# Mutating a minibinder against an acyl carrier protein

This site poses a mixed chemical problem: exposed hydrophobic side chains lie among acidic ones, so a binder has to cover nonpolar surface without burying carboxylates that lack a partner. The target is an acyl carrier protein from an unclassified Aquabacter, possibly one domain of it, and the binder is a helical minibinder of 94 residues. All structures and outcomes here come from computation, and none has been tested experimentally.

Target sequence: MTTLSPGALRDWLVNYAATSLSMGKEDIPLDANFDTYGLDSVEVIVMAGVMEEAFEIEIDPSWFFDDPTINGVVAILGRRLAQEEEV

Starting binder: MSIELRYFAKLADVLKEQNPKLFKRLKEVVNEGITEEREDAFEELLDDIADYFEARGEILEEIFGVKIPEKDRYEVVRRIMKEGILKLLKLISQ

In silico complex, binder last:
Amino acid sequence: MTTLSPGALRDWLVNYAATSLSMGKEDIPLDANFDTYGLDSVEVIVMAGVMEEAFEIEIDPSWFFDDPTINGVVAILGRRLAQEEEV
Amino acid sequence: MSIELRYFAKLADVLKEQNPKLFKRLKEVVNEGITEEREDAFEELLDDIADYFEARGEILEEIFGVKIPEKDRYEVVRRIMKEGILKLLKLISQ
């Protein structure tokens, strides 16, 4: 059930954050830095690792720290995965 | 991610689920950084995480994809956690 569309990536990240922080999905900000609502660096690296496994992709952890928002990560993943598909 | 960070992330994920106290201590060490004053807390954290996983060979086998002999579990886990913490600290300091 893991698809690679931008919407699926965003929904996965929202669900992960909501579950991890015991927050409602509607309360997870898409454009706020992770650390401002409770996802610190350890949480982010764990999330990246779980995401690698769930989508069977390779993630560069810098993608989660350069623009550390859900929308930022979705944008970077969308670009990188499109490049890999061209092989 | 590098194989070292990948294994670090998997071990930390287990701690998040099964040992929230150790997970909280891991987060504190990373968030506060490692100074001379905090070196003892860092080393104690590594010892406690290694002790935790030494008793849990089945979990380690799932994470690493191979059986780790009992005599090697402590040092393998300790090294991965230490290197992972140091890499993460370097990554976030950029």
């Amino acid at each position: 059930m893991t698809t690679l569309s931008p919407g699926a990536l965003r929904d996965w990240l929202v669900n992960y954050a909501a579950t991890s922080l015991s927050m409602g999905k509607e309360d997870i900000p898409l454009d706020a830095n992770f650390d401002t609502y409770g996802l610190d660096s350890v949480e982010v690296i764990v999330m990246a690792g779980v995401m690698e496994e769930a989508f069977e992709i390779e993630i560069d952890p810098s993608w989660f720290f350069d623009d550390p928002t859900i929308n930022g990560v979705v944008a970077i993943l969308g670009r990188r995965l499109a490049q890999e598909e061209e092989v | 991610m590098s194989i070292e960070l990948r294994y670090f992330a998997k071990l930390a994920d287990v701690l998040k689920e099964q040992n929230p106290k150790l997970f909280k201590r891991l987060k504190e060490v990373v968030n506060e950084g490692i100074t001379e004053e905090r070196e003892d807390a860092f080393e104690e954290l590594l010892d406690d995480i290694a002790d935790y996983f030494e008793a849990r060979g089945e979990i380690l086998e799932e994470i690493f994809g191979v059986k780790i002999p009992e005599k090697d579990r402590y040092e393998v886990v300790r090294r991965i956690m230490k290197e992972g913490i140091l890499k993460l600290l370097k990554l976030i300091s950029q």

Each candidate is built on the incumbent, the best design so far, and compared with it. Mutations are always in the binder and carry forward only when their candidate becomes the incumbent.

## L91->A

L91->A, in helix 5, is predicted to weaken binding. Leucine rests against target P61, S62 and F65, whereas alanine reaches only F65. Binder M1 picks up target I45, but this apparently cannot make up for the nonpolar surface left uncovered.

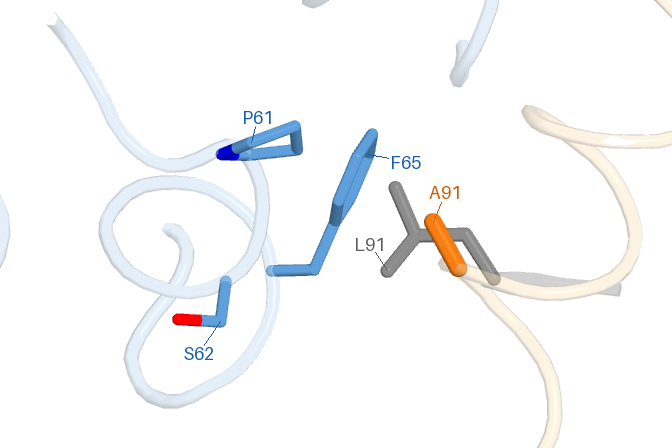
L91->A beside target P61, S62 and F65, with the old side chain gray, the new one orange and target residues blue. In every panel, a dashed line is a polar contact in that particular model; the text goes by what most predictions agree on, which may be fewer bonds.

## F23->G

F23->G, in helix 2, is predicted to weaken binding greatly. The phenyl ring lies against target V42 and E43, and glycine holds no lasting contact. Binder L5 and K16 add packing, but the lost ring, perhaps together with a more flexible helix, seems to matter more.

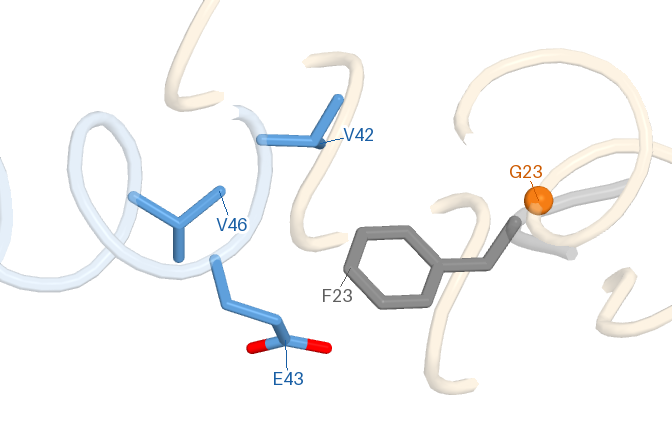
F23->G with target V42, E43 and V46.

## L88->V/I92->N

The helix 5 pair L88->V/I92->N leaves predicted binding about the same. Valine keeps target S41 but lets go of V42, I45 and F65. Asparagine trades packing against target S41 and F65 for a hydrogen bond to S41. Binder L5 and A9 now meet target I45, which may compensate. The starting design remains the incumbent.

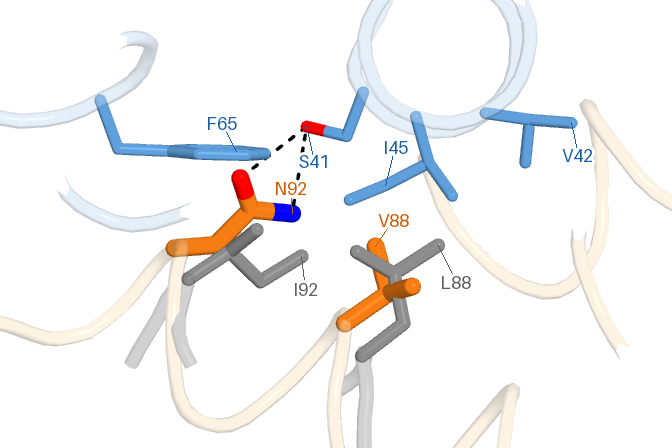
L88->V/I92->N with target S41, V42, I45 and F65.

## F23->Y

With F23->Y, the prediction is weaker binding. Tyrosine preserves the packing against target V42 and E43 and adds a hydrogen bond to E43, so the contacts do not explain the loss. One possibility is that the bond fails to repay the cost of taking the hydroxyl out of water.

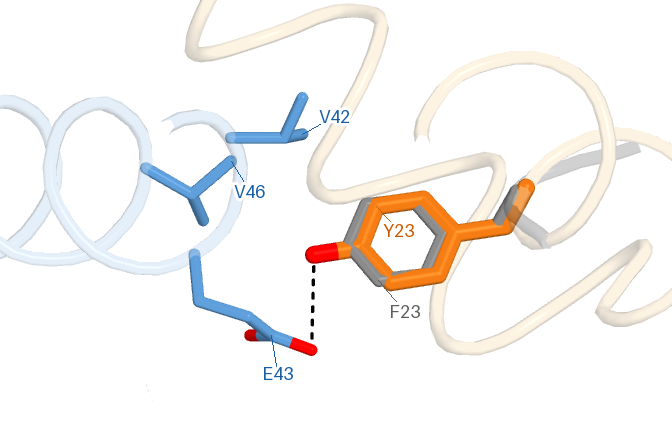
F23->Y with target V42, E43 and V46.

## L88->M

L88->M is predicted to weaken binding. Methionine retains target S41, V42 and I45 but loses F65, and binder I92 comes away from target S41. Although binder L5 and A9 gain contacts, the longer, more flexible chain may fit this part of helix 5 less well.

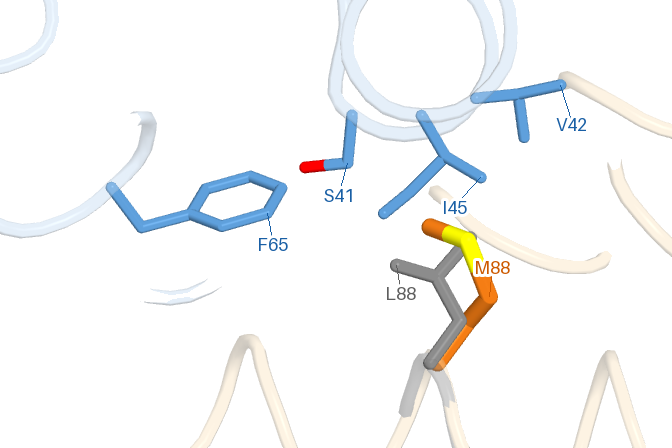
L88->M with target S41, V42, I45 and F65.

## M1->I

A large weakening of binding is predicted for M1->I, in the N-terminal loop. Like methionine, isoleucine contacts target A48, E52 and P61 and forms a backbone hydrogen bond with I59. The backbone hydrogen bond to target E52 disappears, but so small a change does not readily explain so large an effect.

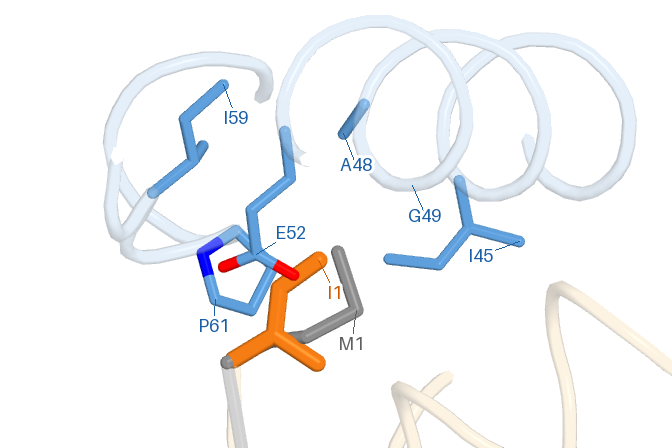
M1->I with target I45, A48, G49, E52, I59 and P61.

## F23->R/L26->W

F23->R/L26->W, both in helix 2, is predicted to weaken binding severely. The original residues both cover target V42, with binder F23 also touching target E43. The candidate cannot be placed reliably on the target, so its contacts are unknown. A charge beside the valine or the bulk of tryptophan could be responsible.

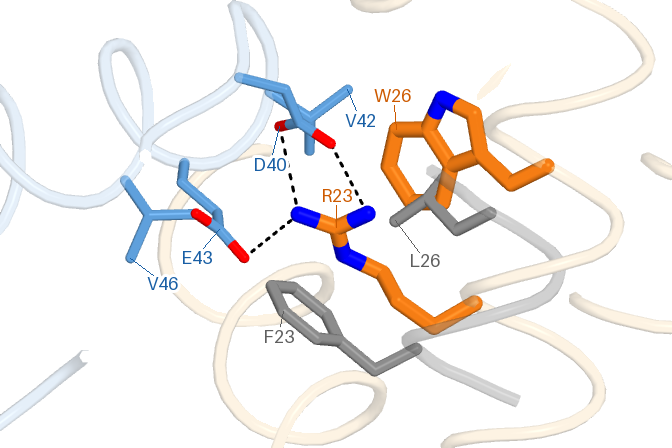
F23->R/L26->W with target D40, V42, E43 and V46.

## F23->L

Binding is predicted to weaken with F23->L. Leucine is hydrophobic too, but it only grazes target V42 and E43, where phenylalanine sits firmly. Hydrophobicity alone seems insufficient here, and the reach and flat face of the ring probably count.

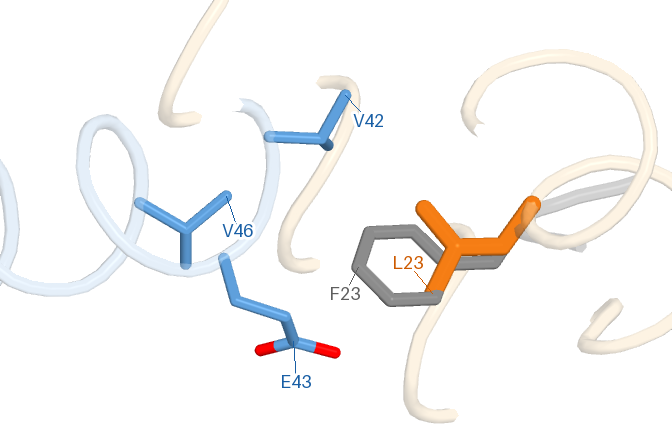
F23->L with target V42, E43 and V46.

## K10->L/K27->M

K10->L/K27->M, in helices 1 and 2 respectively, is predicted to weaken binding substantially. Leucine replaces a salt bridge to target E53 with simple packing. Methionine lies against target D40, V42 and E43 but cannot make lysine's salt bridge to E43. Putting nonpolar groups against carboxylates is a likely cost, though the share of each mutation is unknown.

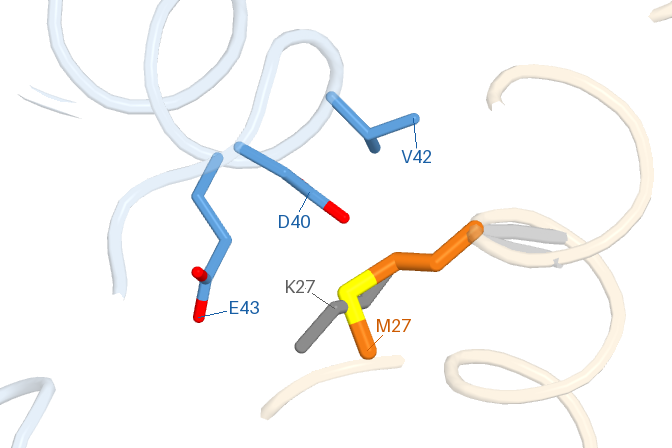
K27->M with target D40, V42 and E43.

## L26->M

L26->M is predicted to weaken binding. Leucine sits against target V42, while methionine only brushes it, and binder L5 gains contact with target P61. The branched end of leucine presumably fits the valine better than a flexible, unbranched chain does.

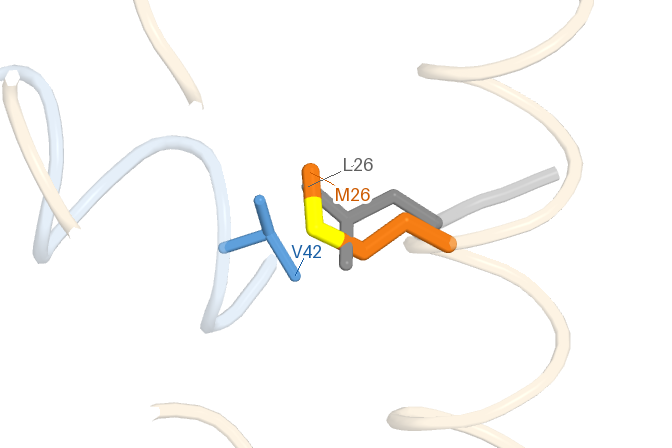
L26->M with target V42.

## L88->F

For L88->F, predicted binding weakens. The ring keeps leucine's contacts with target S41, V42, I45 and F65, and binder M1 and A9 gain target I45. However, binder L26 loses target V42 and binder N31 no longer packs against target D40, suggesting that extra bulk in helix 5 disturbs the seating of helix 2.

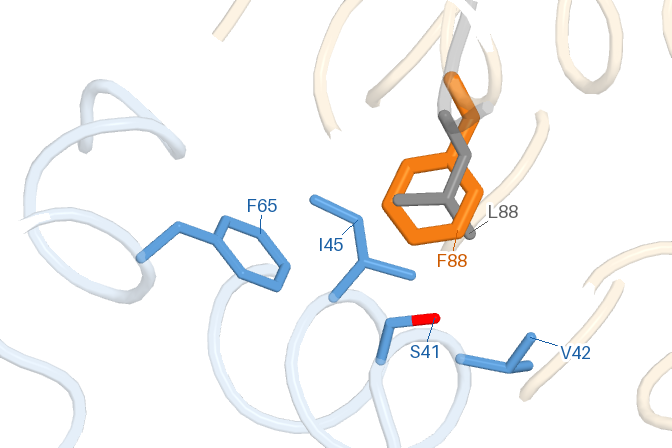
L88->F with target S41, V42, I45 and F65.

## L5->I/R6->H

L5->I/R6->H, in helix 1, is predicted to weaken binding. Isoleucine engages target I45 and P61, where leucine only skims P61. Histidine reduces arginine's salt bridge with target E52 to a hydrogen bond, and binder M1 stops packing against that glutamate. The lost charge pairing may outweigh the added packing, but the mutations are not tested separately.

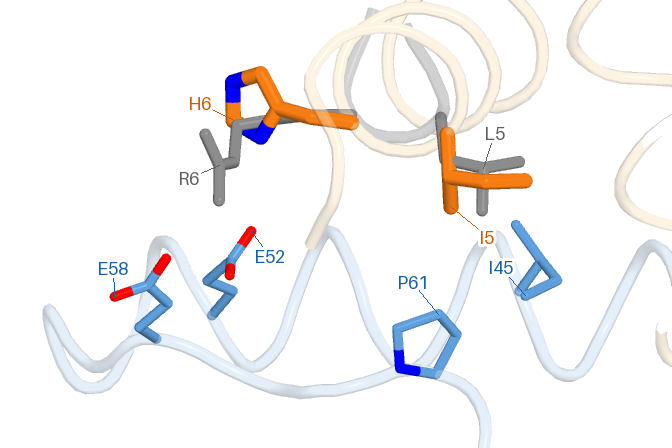
L5->I/R6->H with target I45, E52, E58 and P61.

## A12->Y

A12->Y, in helix 1, is predicted to weaken binding sharply. Alanine makes only glancing contact with target V46, and the tyrosine variant yields no dependable arrangement of the complex. The small gap beside alanine probably cannot hold an aromatic ring.

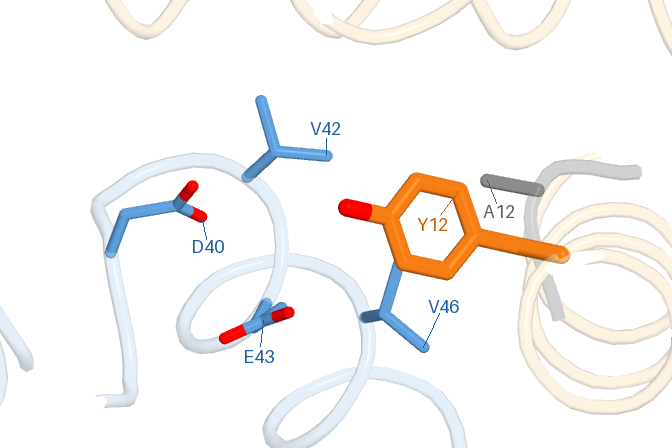
A12->Y with target D40, V42, E43 and V46.

## L26->V/K27->N

Much weaker binding is predicted for L26->V/K27->N. Both new residues still touch target V42, but asparagine, shorter than lysine and neutral, loses the packing against target D40 and the salt bridge to E43. That is a plausible cause, although the smaller valine may contribute.

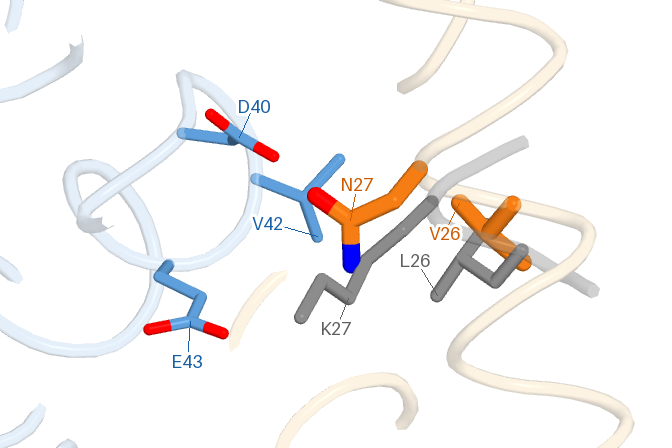
L26->V/K27->N with target D40, V42 and E43.

## L5->M/L88->T

L5->M/L88->T is predicted to strengthen binding, and the candidate becomes the incumbent. Methionine in helix 1 exchanges a faint contact with target P61 for packing against I45. Threonine in helix 5 only grazes target S41 and I45, giving up V42 and F65. Binder A9 gains target I45 and binder K27 adds packing against target E43, while binder I92 loses target F65. A smaller residue at 88 may let helices 1 and 2 settle better, but neither mutation can be credited alone.

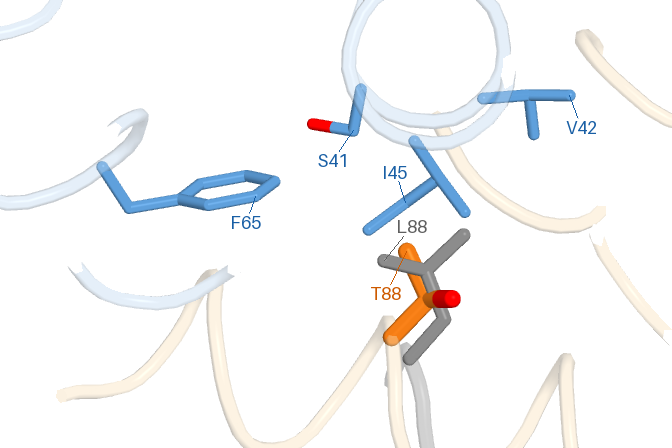
L88->T with target S41, V42, I45 and F65.

## D13->G

D13->G, in helix 1, is predicted to strengthen binding and joins L5->M/L88->T in the incumbent. Aspartate presses against target V46, whereas glycine hardly meets it, and no new contact appears. The benefit may come from removing a carboxylate that faces a hydrophobic residue on an already acidic surface.

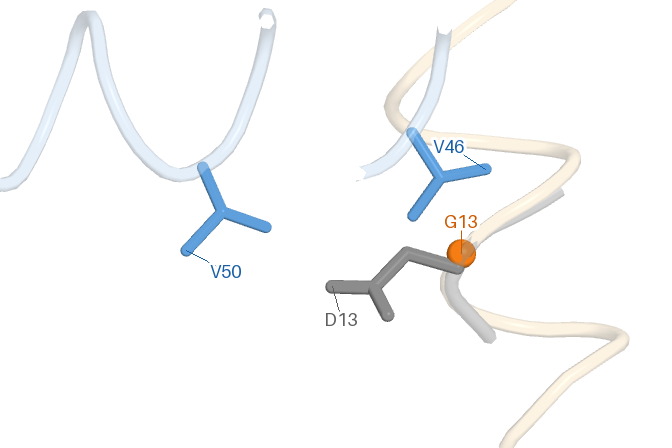
D13->G with target V46 and V50.

## F23->V/K27->L

F23->V/K27->L is predicted to weaken binding by a wide margin. Valine keeps none of the ring's contact with target V42 and E43. Leucine retains target D40 and V42 but loses E43 and its salt bridge. Binder K16 gains a salt bridge to target D40, yet binder V30 leaves target V42 and binder N31 loses its hydrogen bond to D40. Helix 2 appears to loosen as a whole.

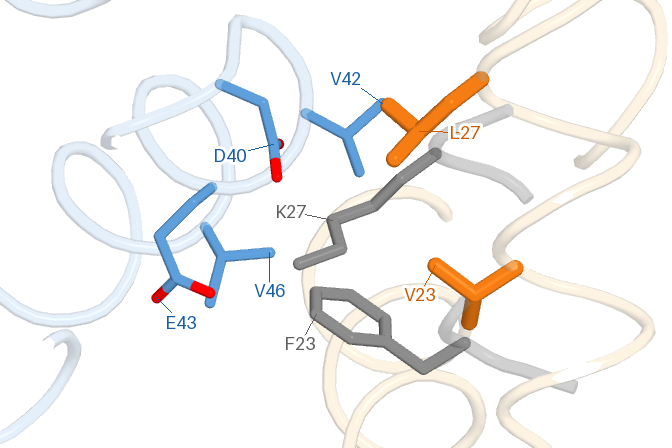
F23->V/K27->L with target D40, V42, E43 and V46.

## M1->S

Stronger binding is predicted for M1->S, which is carried into the incumbent. Serine has no persistent target contact, giving up methionine's packing against target A48, E52 and P61 and the backbone hydrogen bonds to E52 and I59. Instead, binder S2 meets target D60, binder R6 reaches target E58, and binder M5 moves from target I45 to P61, which binder L91 releases. Since isoleucine stays engaged here and fares poorly, freeing the terminus may allow helix 1 a better position.

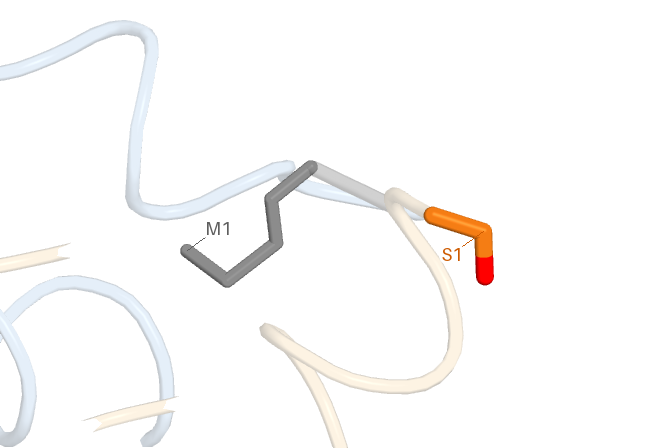
M1->S, with the old binder laid onto the new pose and no target residue near enough to draw.

## K27->Y

K27->Y is predicted to weaken binding drastically. In the incumbent, lysine lies along target D40, V42 and E43 and forms salt bridges with both acids. With tyrosine, no trustworthy pose emerges. A rigid, neutral ring seems a poor substitute for a flexible chain ending in a positive charge.

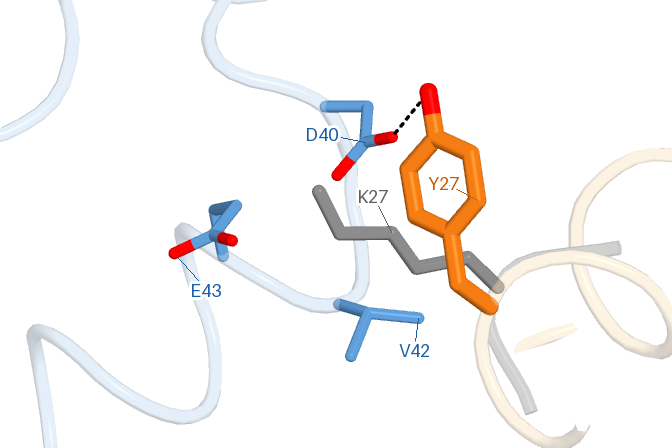
K27->Y with target D40, V42 and E43.

## What this target wants from a binder

The best design carries M1->S/L5->M/D13->G/L88->T. It is predicted to bind much more strongly than the starting design, and its interface is modelled with confidence.

Final binder: SSIEMRYFAKLAGVLKEQNPKLFKRLKEVVNEGITEEREDAFEELLDDIADYFEARGEILEEIFGVKIPEKDRYEVVRRIMKEGILKTLKLISQ

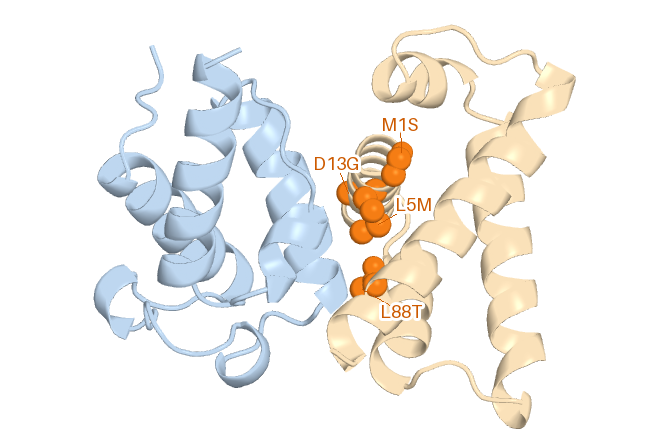
The whole final complex, with the target pale blue, the binder pale orange and side chains that differ from the start as orange spheres.

The predictions favor close nonpolar cover of target V42 by binder F23, L26 and V30. Phenylalanine outperforms glycine, leucine and tyrosine at 23, and leucine outperforms methionine at 26. Binder F8 and A9 cover target I45, binder M5 meets target P61, and binder L91, which does better than alanine, lies against target S62 and F65.

Around this core, the predictions favor long, positively charged side chains. Binder K27 pairs with target D40 and E43, binder K16 with E43, binder R6 with E52 and E58, and binder K10 with E52 and E53. Every candidate that replaces K27, R6 or K10 fares worse, though only K27 is changed on its own.

Elsewhere the predictions favor small binder residues: serine at 1, alanine at 12, glycine at 13 and, alongside M5, threonine at 88. They argue against isoleucine at 1, aromatic bulk at 12 or 88, a carboxylate facing target V46, and neutral replacements for the residues that pair with the target's acids.